The site on the bacterial DNA polymerase LigD domain protein poses a mixed chemical problem. Its helices present acidic and basic side chains close together, interspersed with nonpolar ones and bordered by strand and loop residues. A binder has to cover the greasy parts while accommodating neighbouring charges of both signs.

The target sequence, which may be one domain of the protein: MPLIEIARTKTKDEAMAALDTWRERYPAAADRLQPADVLVDGMRGPSSIWYRIRINLQHVPPDQRPRRRN

The starting design, a nanobody of 125 residues: EVQLVESGGGLVEAGGSLRLSCVASGLDFKYADMAWFRQVPGQEREFVSHITRRRSKTYYADSVKGRFTISRDNAKNAMYLQMNELKPDDTAVYYCAAVEYANRPSYRPSFYQFWGQGTQVTVSS

Computed backbone of the complex, before any changes:
Amino acid sequence: MPLIEIARTKTKDEAMAALDTWRERYPAAADRLQPADVLVDGMRGPSSIWYRIRINLQHVPPDQRPRRRN
Amino acid sequence: EVQLVESGGGLVEAGGSLRLSCVASGLDFKYADMAWFRQVPGQEREFVSHITRRRSKTYYADSVKGRFTISRDNAKNAMYLQMNELKPDDTAVYYCAAVEYANRPSYRPSFYQFWGQGTQVTVSS
């Protein structure tokens, strides 16, 4: 399952802004996503709650996938 | 649990107007795109209108452009459909629909995660 993580933020508003920025940067990939491919999680850390966004690229052709870290 | 509750349907003469409301609960409304679909018995649900979570961008089926206006009020967790110049062909059950974390419309019902029970709109000639 081709999951990538695109954001870790202290607030959900920041997480949504990161998602919007990601979609603007990679419009072809974003257009291929189904709603279930966007995973927004509230995470309980040792001292605070934070938010994580992961994208499942399963419906994005490999040549249209964002080139992220190595 | 998410609940979407439509209201404002009814019987109206052709050329008349109705305003539909959809109130959402159990959902982060400001992070959801909202839409209206309609259905005539024996047919699939048909896209009517969509309003995005970001910048409230609006989209309409060609058959309703210029006559229908979608809007939202995040403070009230509500979405609206103002329907003017109603025609008999607008007769249907109207459904509120929602999808979280999107920012684009789809004409396909399977794109939307949550659905209301529907409100009947009947336009007499």

Residues are numbered sequentially along each chain, without an antibody numbering scheme, and all mutations are in the nanobody. Every structure and effect on binding described here is computed by a predictive model rather than measured.

At the start, the nanobody's CDR1 residues D28, K30 and Y31 face the target's K12, D13 and M16. In CDR2, R53 and R54 form salt bridges with the target's D20, and R54 also reaches E24. From CDR3, Y101 lies against the target's K12, M16 and V40, R104 hydrogen-bonds to the backbone of L33, and V99 and F111 rest on P35.

The first step is Y101F, which is expected to be a weaker binder than the start. The phenyl ring still covers the target's M16 and V40, adds V38 and keeps the backbone hydrogen bond to R23, but it loses both the hydrogen bond and the packing with K12. Since only the hydroxyl is removed, the link to that lysine probably matters more than the added nonpolar contact. Y101 stays.

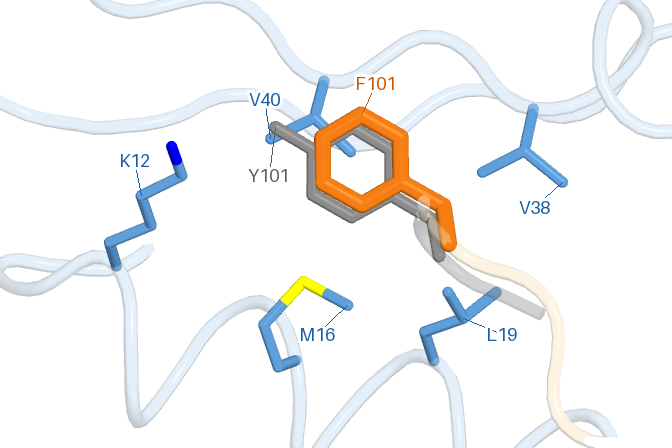
Y101F near the target's K12, M16, V38 and V40, with the old side chain in gray, the new one in orange and target residues in blue. In every panel, a dashed line is a polar contact in that particular model; a bond that most other predictions lack is treated as absent in the text.

With Y31L/F111P, the expectation is a much weaker binder. The model cannot place this variant reliably, so there are no new contacts to read. The nanobody gives up a tyrosine that hydrogen-bonds to the target's D13 and a ring that covers P35, and proline also constrains the CDR3 backbone. Either mutation could be responsible, and both are dropped.

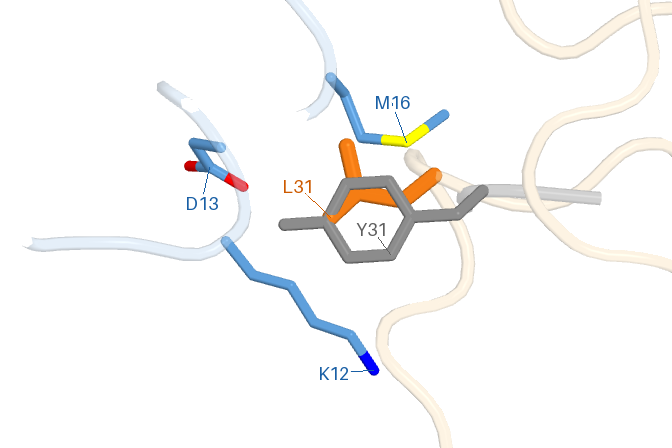
Y31L beside the target's K12, D13 and M16.

D28G/Y101S is expected to bind more weakly than the start, and its position on the target is uncertain. Glycine cannot make the salt bridge to the target's K12, and serine is too short to span K12, M16 and V40 as tyrosine does. Stripping partners from that lysine is a plausible cause, though the shares cannot be separated. The starting design stands.

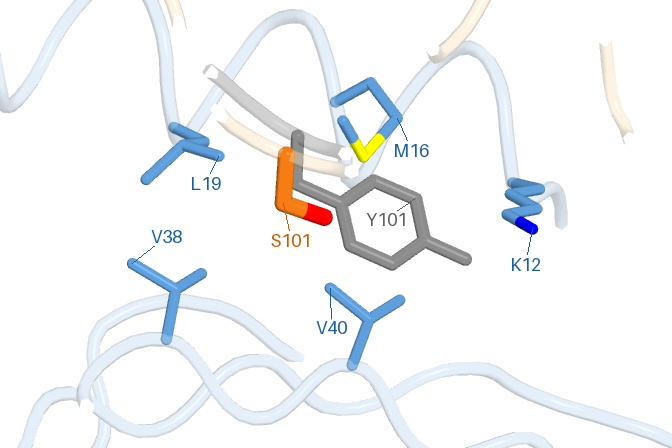
Y101S with the target's K12, M16, V38 and V40.

Y31D leaves the expected binding about where it was. The nanobody's tyrosine lay against the target's K12 and M16 and hydrogen-bonded to D13. The aspartate keeps contact with M16 and forms a salt bridge with K12, while the nanobody's R53 also settles against M16. This looks like an even trade of polar partners, and the tyrosine is retained.

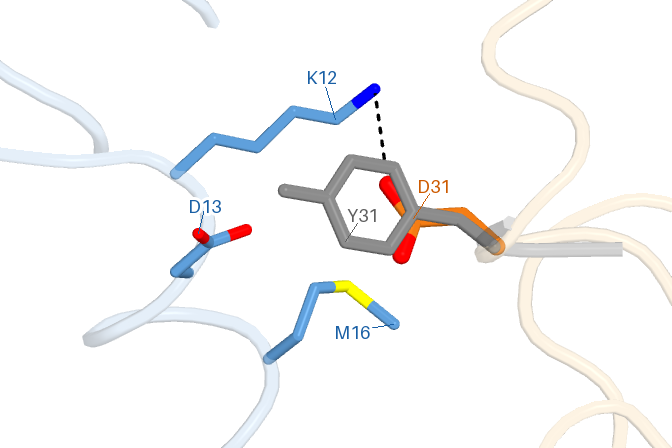
Y31D next to the target's K12, D13 and M16.

Next is D28E, and a stronger binder is expected. The salt bridge with the target's K12 survives, and the longer side chain now also lies along the lysine. The extra methylene probably lets the carboxylate reach its partner while burying some of the lysine's aliphatic stem. This becomes the best design so far, and E28 is carried forward.

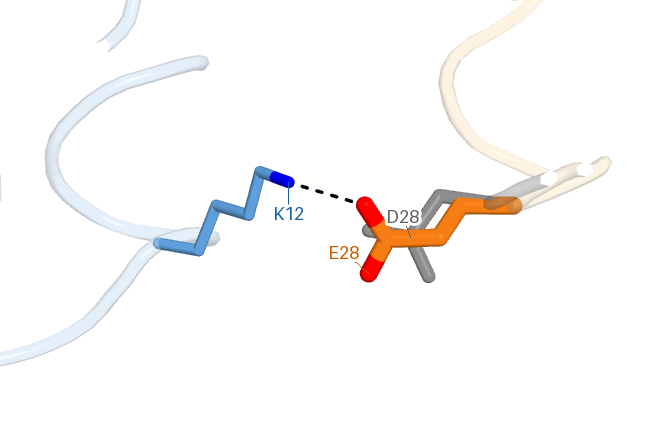
D28E and the target's K12.

On that background, R53H is expected to be a weaker binder. Arginine formed a salt bridge with the target's D20, although it sat close to the like charge of R23. Histidine only grazes M16. The nanobody's R54 gains contact with M16 and A17 but loses its bridge to E24, and A102 gains a backbone hydrogen bond to R23. The lost charge pairs seem to outweigh these gains, so R53 remains.

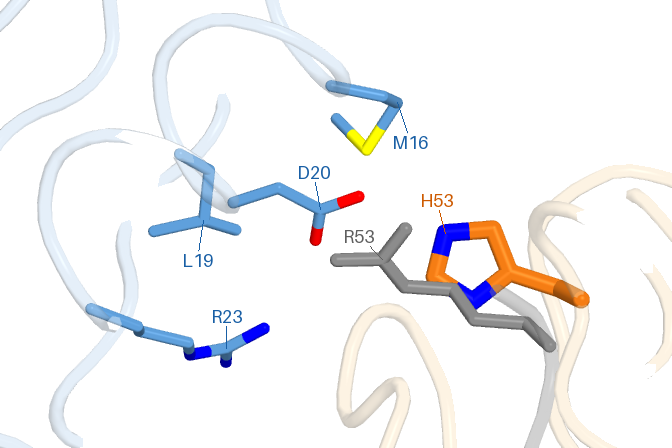
R53H among the target's M16, L19, D20 and R23.

E28Y/R53Y gives what is expected to be a far weaker binder than the best design so far. No dependable arrangement of the complex emerges. The mutations remove the nanobody's salt bridges from position 28 to the target's K12 and from position 53 to D20, but a joint result cannot show how either tyrosine would fare alone. The pair is set aside.

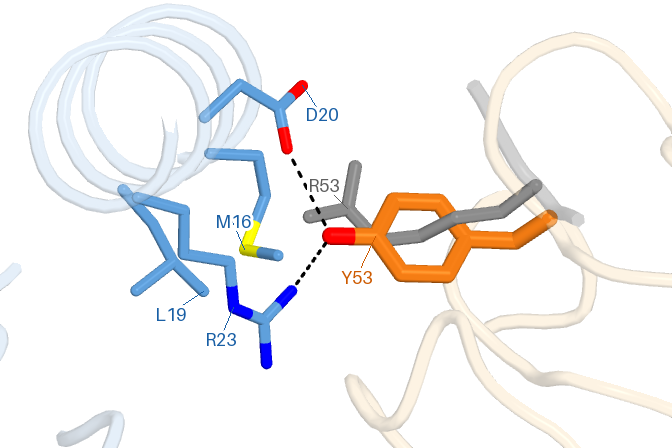
R53Y facing the target's M16, L19, D20 and R23.

For Y101N/F111E, expected binding falls sharply, and the model finds no convincing way to dock the nanobody. Both CDR3 rings give way to smaller polar groups, which are presumably poor cover for the target's M16 and V40 at one spot and P35 at the other. Neither mutation is kept.

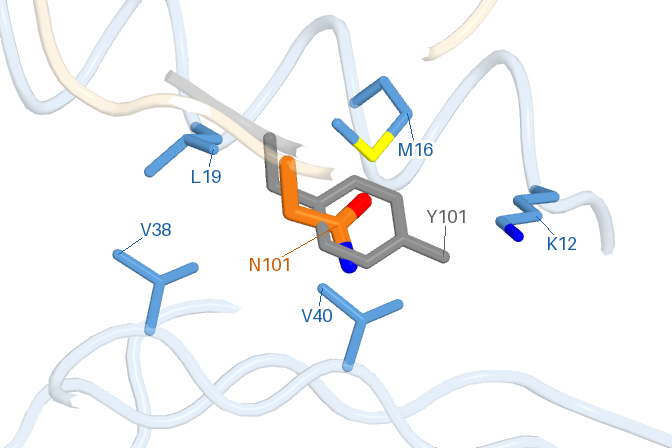
Y101N near the target's K12, M16, V38 and V40.

R104S is expected to be neither a stronger nor a weaker binder. The nanobody's arginine donated a hydrogen bond to the backbone of the target's L33, whereas serine makes no lasting contact. That bond apparently contributes little, perhaps because water can satisfy the same groups. With nothing gained, R104 stays.

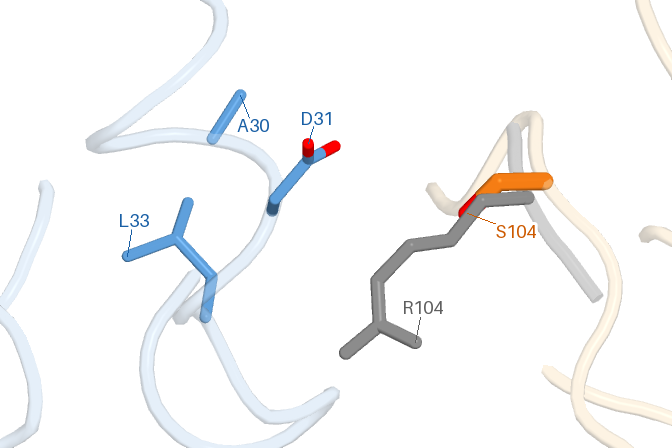
R104S by the target's A30, D31 and L33.

The charge reversal R53E is expected to make a much weaker binder. A salt bridge with the target's D20 becomes a close approach of like charges, and the nanobody's R54 loses its packing against D20 and its bridge to E24. New hydrogen bonds from the nanobody's A102 backbone to R23 and from N103 to D20 do not compensate. Repulsion from D20 is the likely cause, and the mutation is discarded.

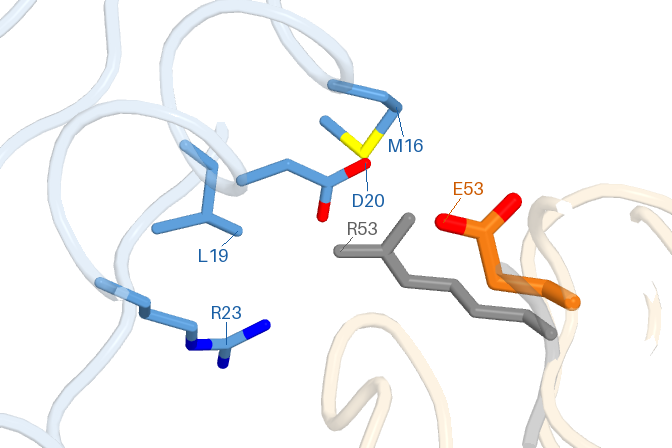
R53E with the target's M16, L19, D20 and R23.

K30R makes no real difference to expected binding. Lysine and arginine each form the salt bridge with the target's D13, which suggests that this CDR1 position is indifferent to the shape of the cation. The design keeps K30.

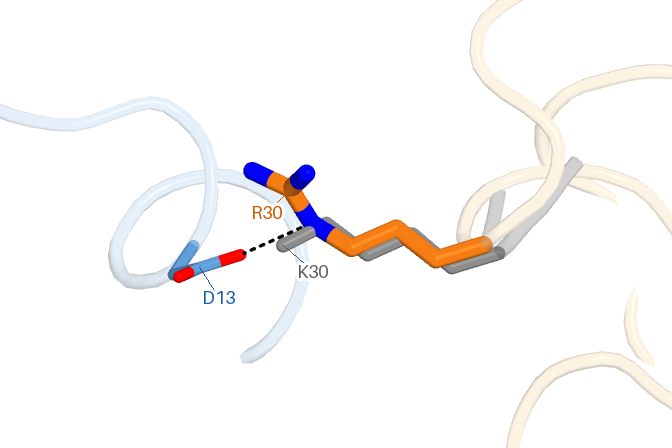
K30R and the target's D13.

After F111R, the nanobody is expected to bind about as well as the best design so far. The ring's contact with the target's P35 is exchanged for a hydrogen bond to the L33 backbone. Elsewhere in the nanobody, Q113 moves onto P35, R104 swaps L33 for a salt bridge with the target's D31, and R53 meets M16, while R54 loses its D20 packing and E24 bridge. The gains and losses seem to cancel, and the mutation is not adopted.

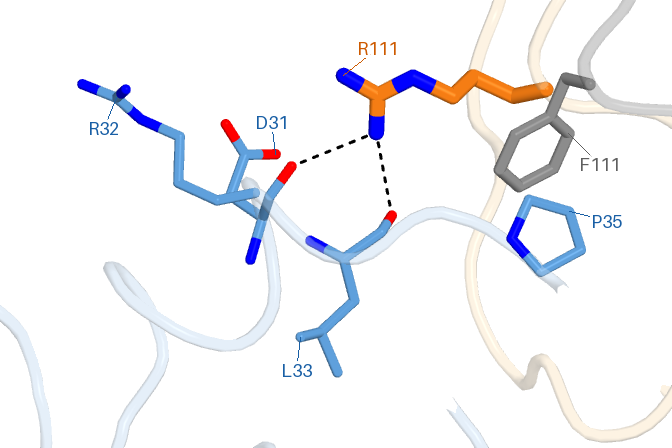
F111R alongside the target's D31, R32, L33 and P35.

F111W yields what is expected to be a stronger binder. Phenylalanine rested on the target's P35 alone, while the larger indole extends over Q34 as well. Proline rings sit well against aromatic faces, and the broader cover of this loop probably explains the gain. W111 joins E28 in the best design so far.

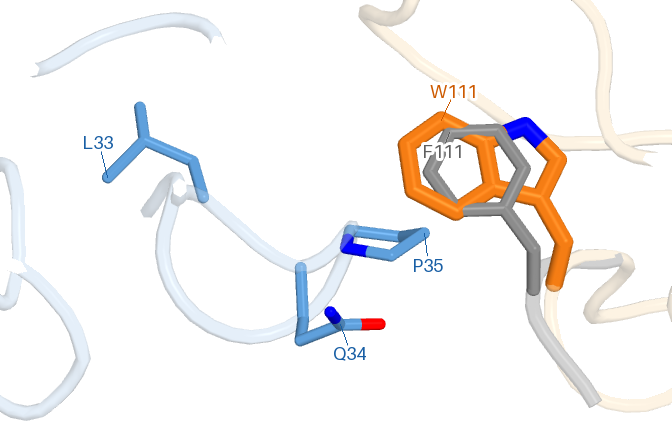
F111W at the target's L33, Q34 and P35.

Y31G/Y101H is expected to be a far weaker binder, and the model leaves its placement unresolved. Both of the nanobody's tyrosines border the target's M16 and hydrogen-bond to nearby charges, D13 and K12 respectively. Glycine offers no side chain and histidine has less reach, so this patch may be left poorly covered. Which loss matters more is unknown, and both tyrosines stay.

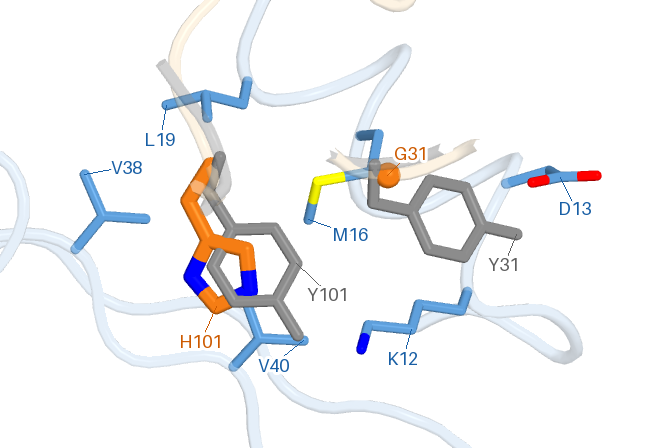
Y31G/Y101H around the target's K12, D13, M16 and V40.

With R53Y/R54H, the design is expected to be a stronger binder. Both arginine salt bridges to the target's D20 disappear. Y53 instead lies against M16 and D20 and hydrogen-bonds to D20 and R23, while H54 stays against D20 and hydrogen-bonds to it. A neutral hydroxyl can serve an acid and a base together, which may suit this spot better than a cation beside R23. The credit belongs to the pair, and the earlier setback with E28Y/R53Y may reflect the change at 28 or the different neighbour at 54. Both mutations enter the best design so far.

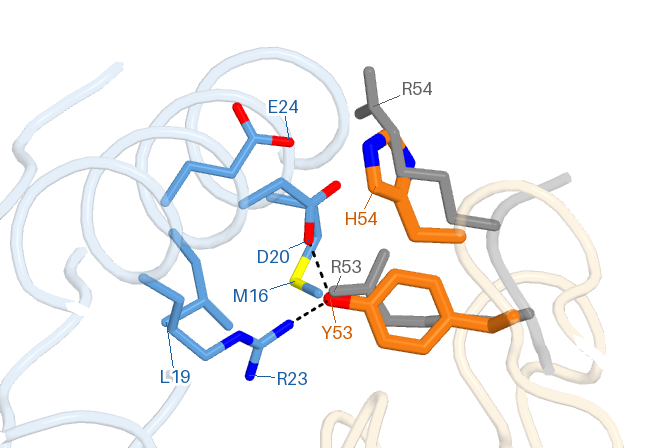
R53Y/R54H opposite the target's M16, D20, R23 and E24.

A much weaker binder is expected from E28S/Y53H. Serine leaves the target's K12 and hydrogen-bonds to D13, while histidine holds D20 but lets go of M16 and R23. The nanobody's K30 and Y31 also lose their polar bonds to D13, and Y101 loses its bond to K12, with only some new packing at D13 and V38 in return. The polar network along the helix appears to unravel, though neither mutation can be singled out. E28 and Y53 are retained.

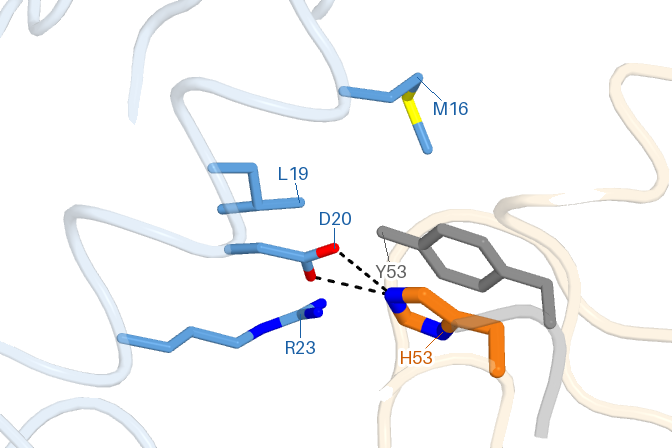
Y53H near the target's M16, L19, D20 and R23.

Y31R/Y53M is expected to bind far more weakly than the best design so far, with no trustworthy model of the complex. Arginine could bring positive charge near the target's K12, and methionine cannot reproduce tyrosine's hydrogen bonds to D20 and R23. These explanations remain conjecture, and the pair is dropped.

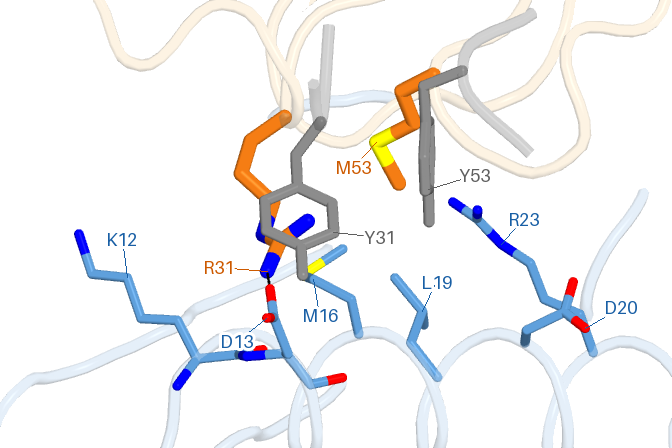
Y31R/Y53M with the target's K12, D13, M16, D20 and R23.

W111D on its own is expected to be a much weaker binder. Aspartate still touches the target's P35 but no longer covers Q34. A short, charged group is probably costly to hold against proline. Arginine was tolerated here in an earlier background, so small size or negative charge seems a likelier problem than polarity as such. W111 stays.

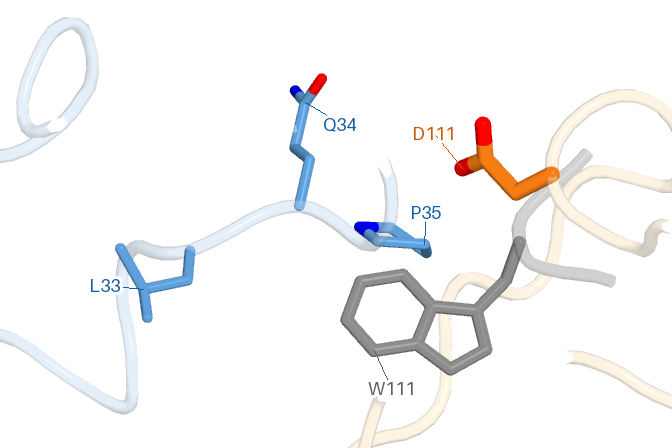
W111D beside the target's L33, Q34 and P35.

The CDR3 mutation N103S is expected to give a weaker binder. Asparagine and serine both merely brush the target's R23, so the contacts do not explain the decline. N103 is kept.

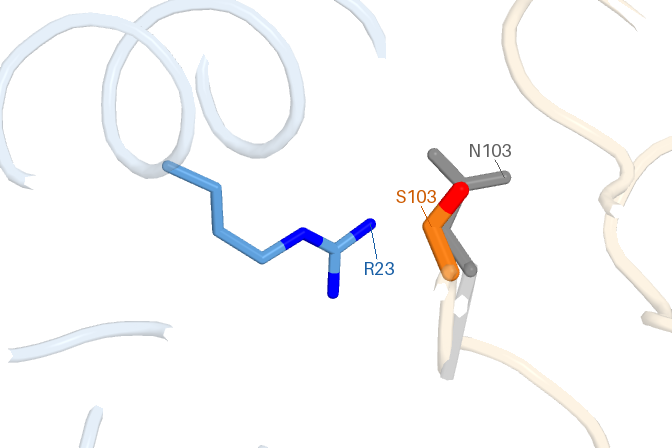
N103S and the target's R23.

The best design overall carries D28E/R53Y/R54H/F111W. It is expected to be a much stronger binder than the start, and its interface is modelled with confidence.

The final sequence: EVQLVESGGGLVEAGGSLRLSCVASGLEFKYADMAWFRQVPGQEREFVSHITYHRSKTYYADSVKGRFTISRDNAKNAMYLQMNELKPDDTAVYYCAAVEYANRPSYRPSWYQFWGQGTQVTVSS

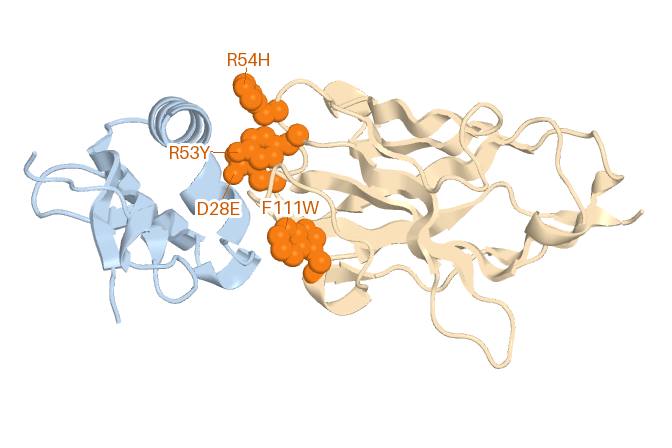
The whole final complex, with the target in pale blue, the nanobody in pale orange and side chains that differ from the start as orange spheres.

For this target, the predictions favor a binder that combines packing with polar bonds along the helix from K12 to R23. The target's K12 is best served by a long acid at nanobody position 28 and by tyrosine at 101, which supplies a hydroxyl while its ring covers M16 and V40. The target's D13 pairs equally well with lysine or arginine at 30, and position 31 accepts tyrosine or aspartate. Opposite the target's D20 and R23, tyrosine at 53 together with histidine at 54 is preferred to the arginine pair. The target's Q34 and P35 favor a broad aromatic at 111, with V99 alongside. Position 104 appears to matter little, while asparagine is preferred to serine at 103 for reasons that are unclear.

The predictions argue against an acid at 53 or aspartate at 111, against histidine at 53, and against removing the hydroxyl at 101. They also disfavor combined changes that take away the acid at 28 or replace the interface tyrosines with side chains unable to both cover the surface and reach its charges.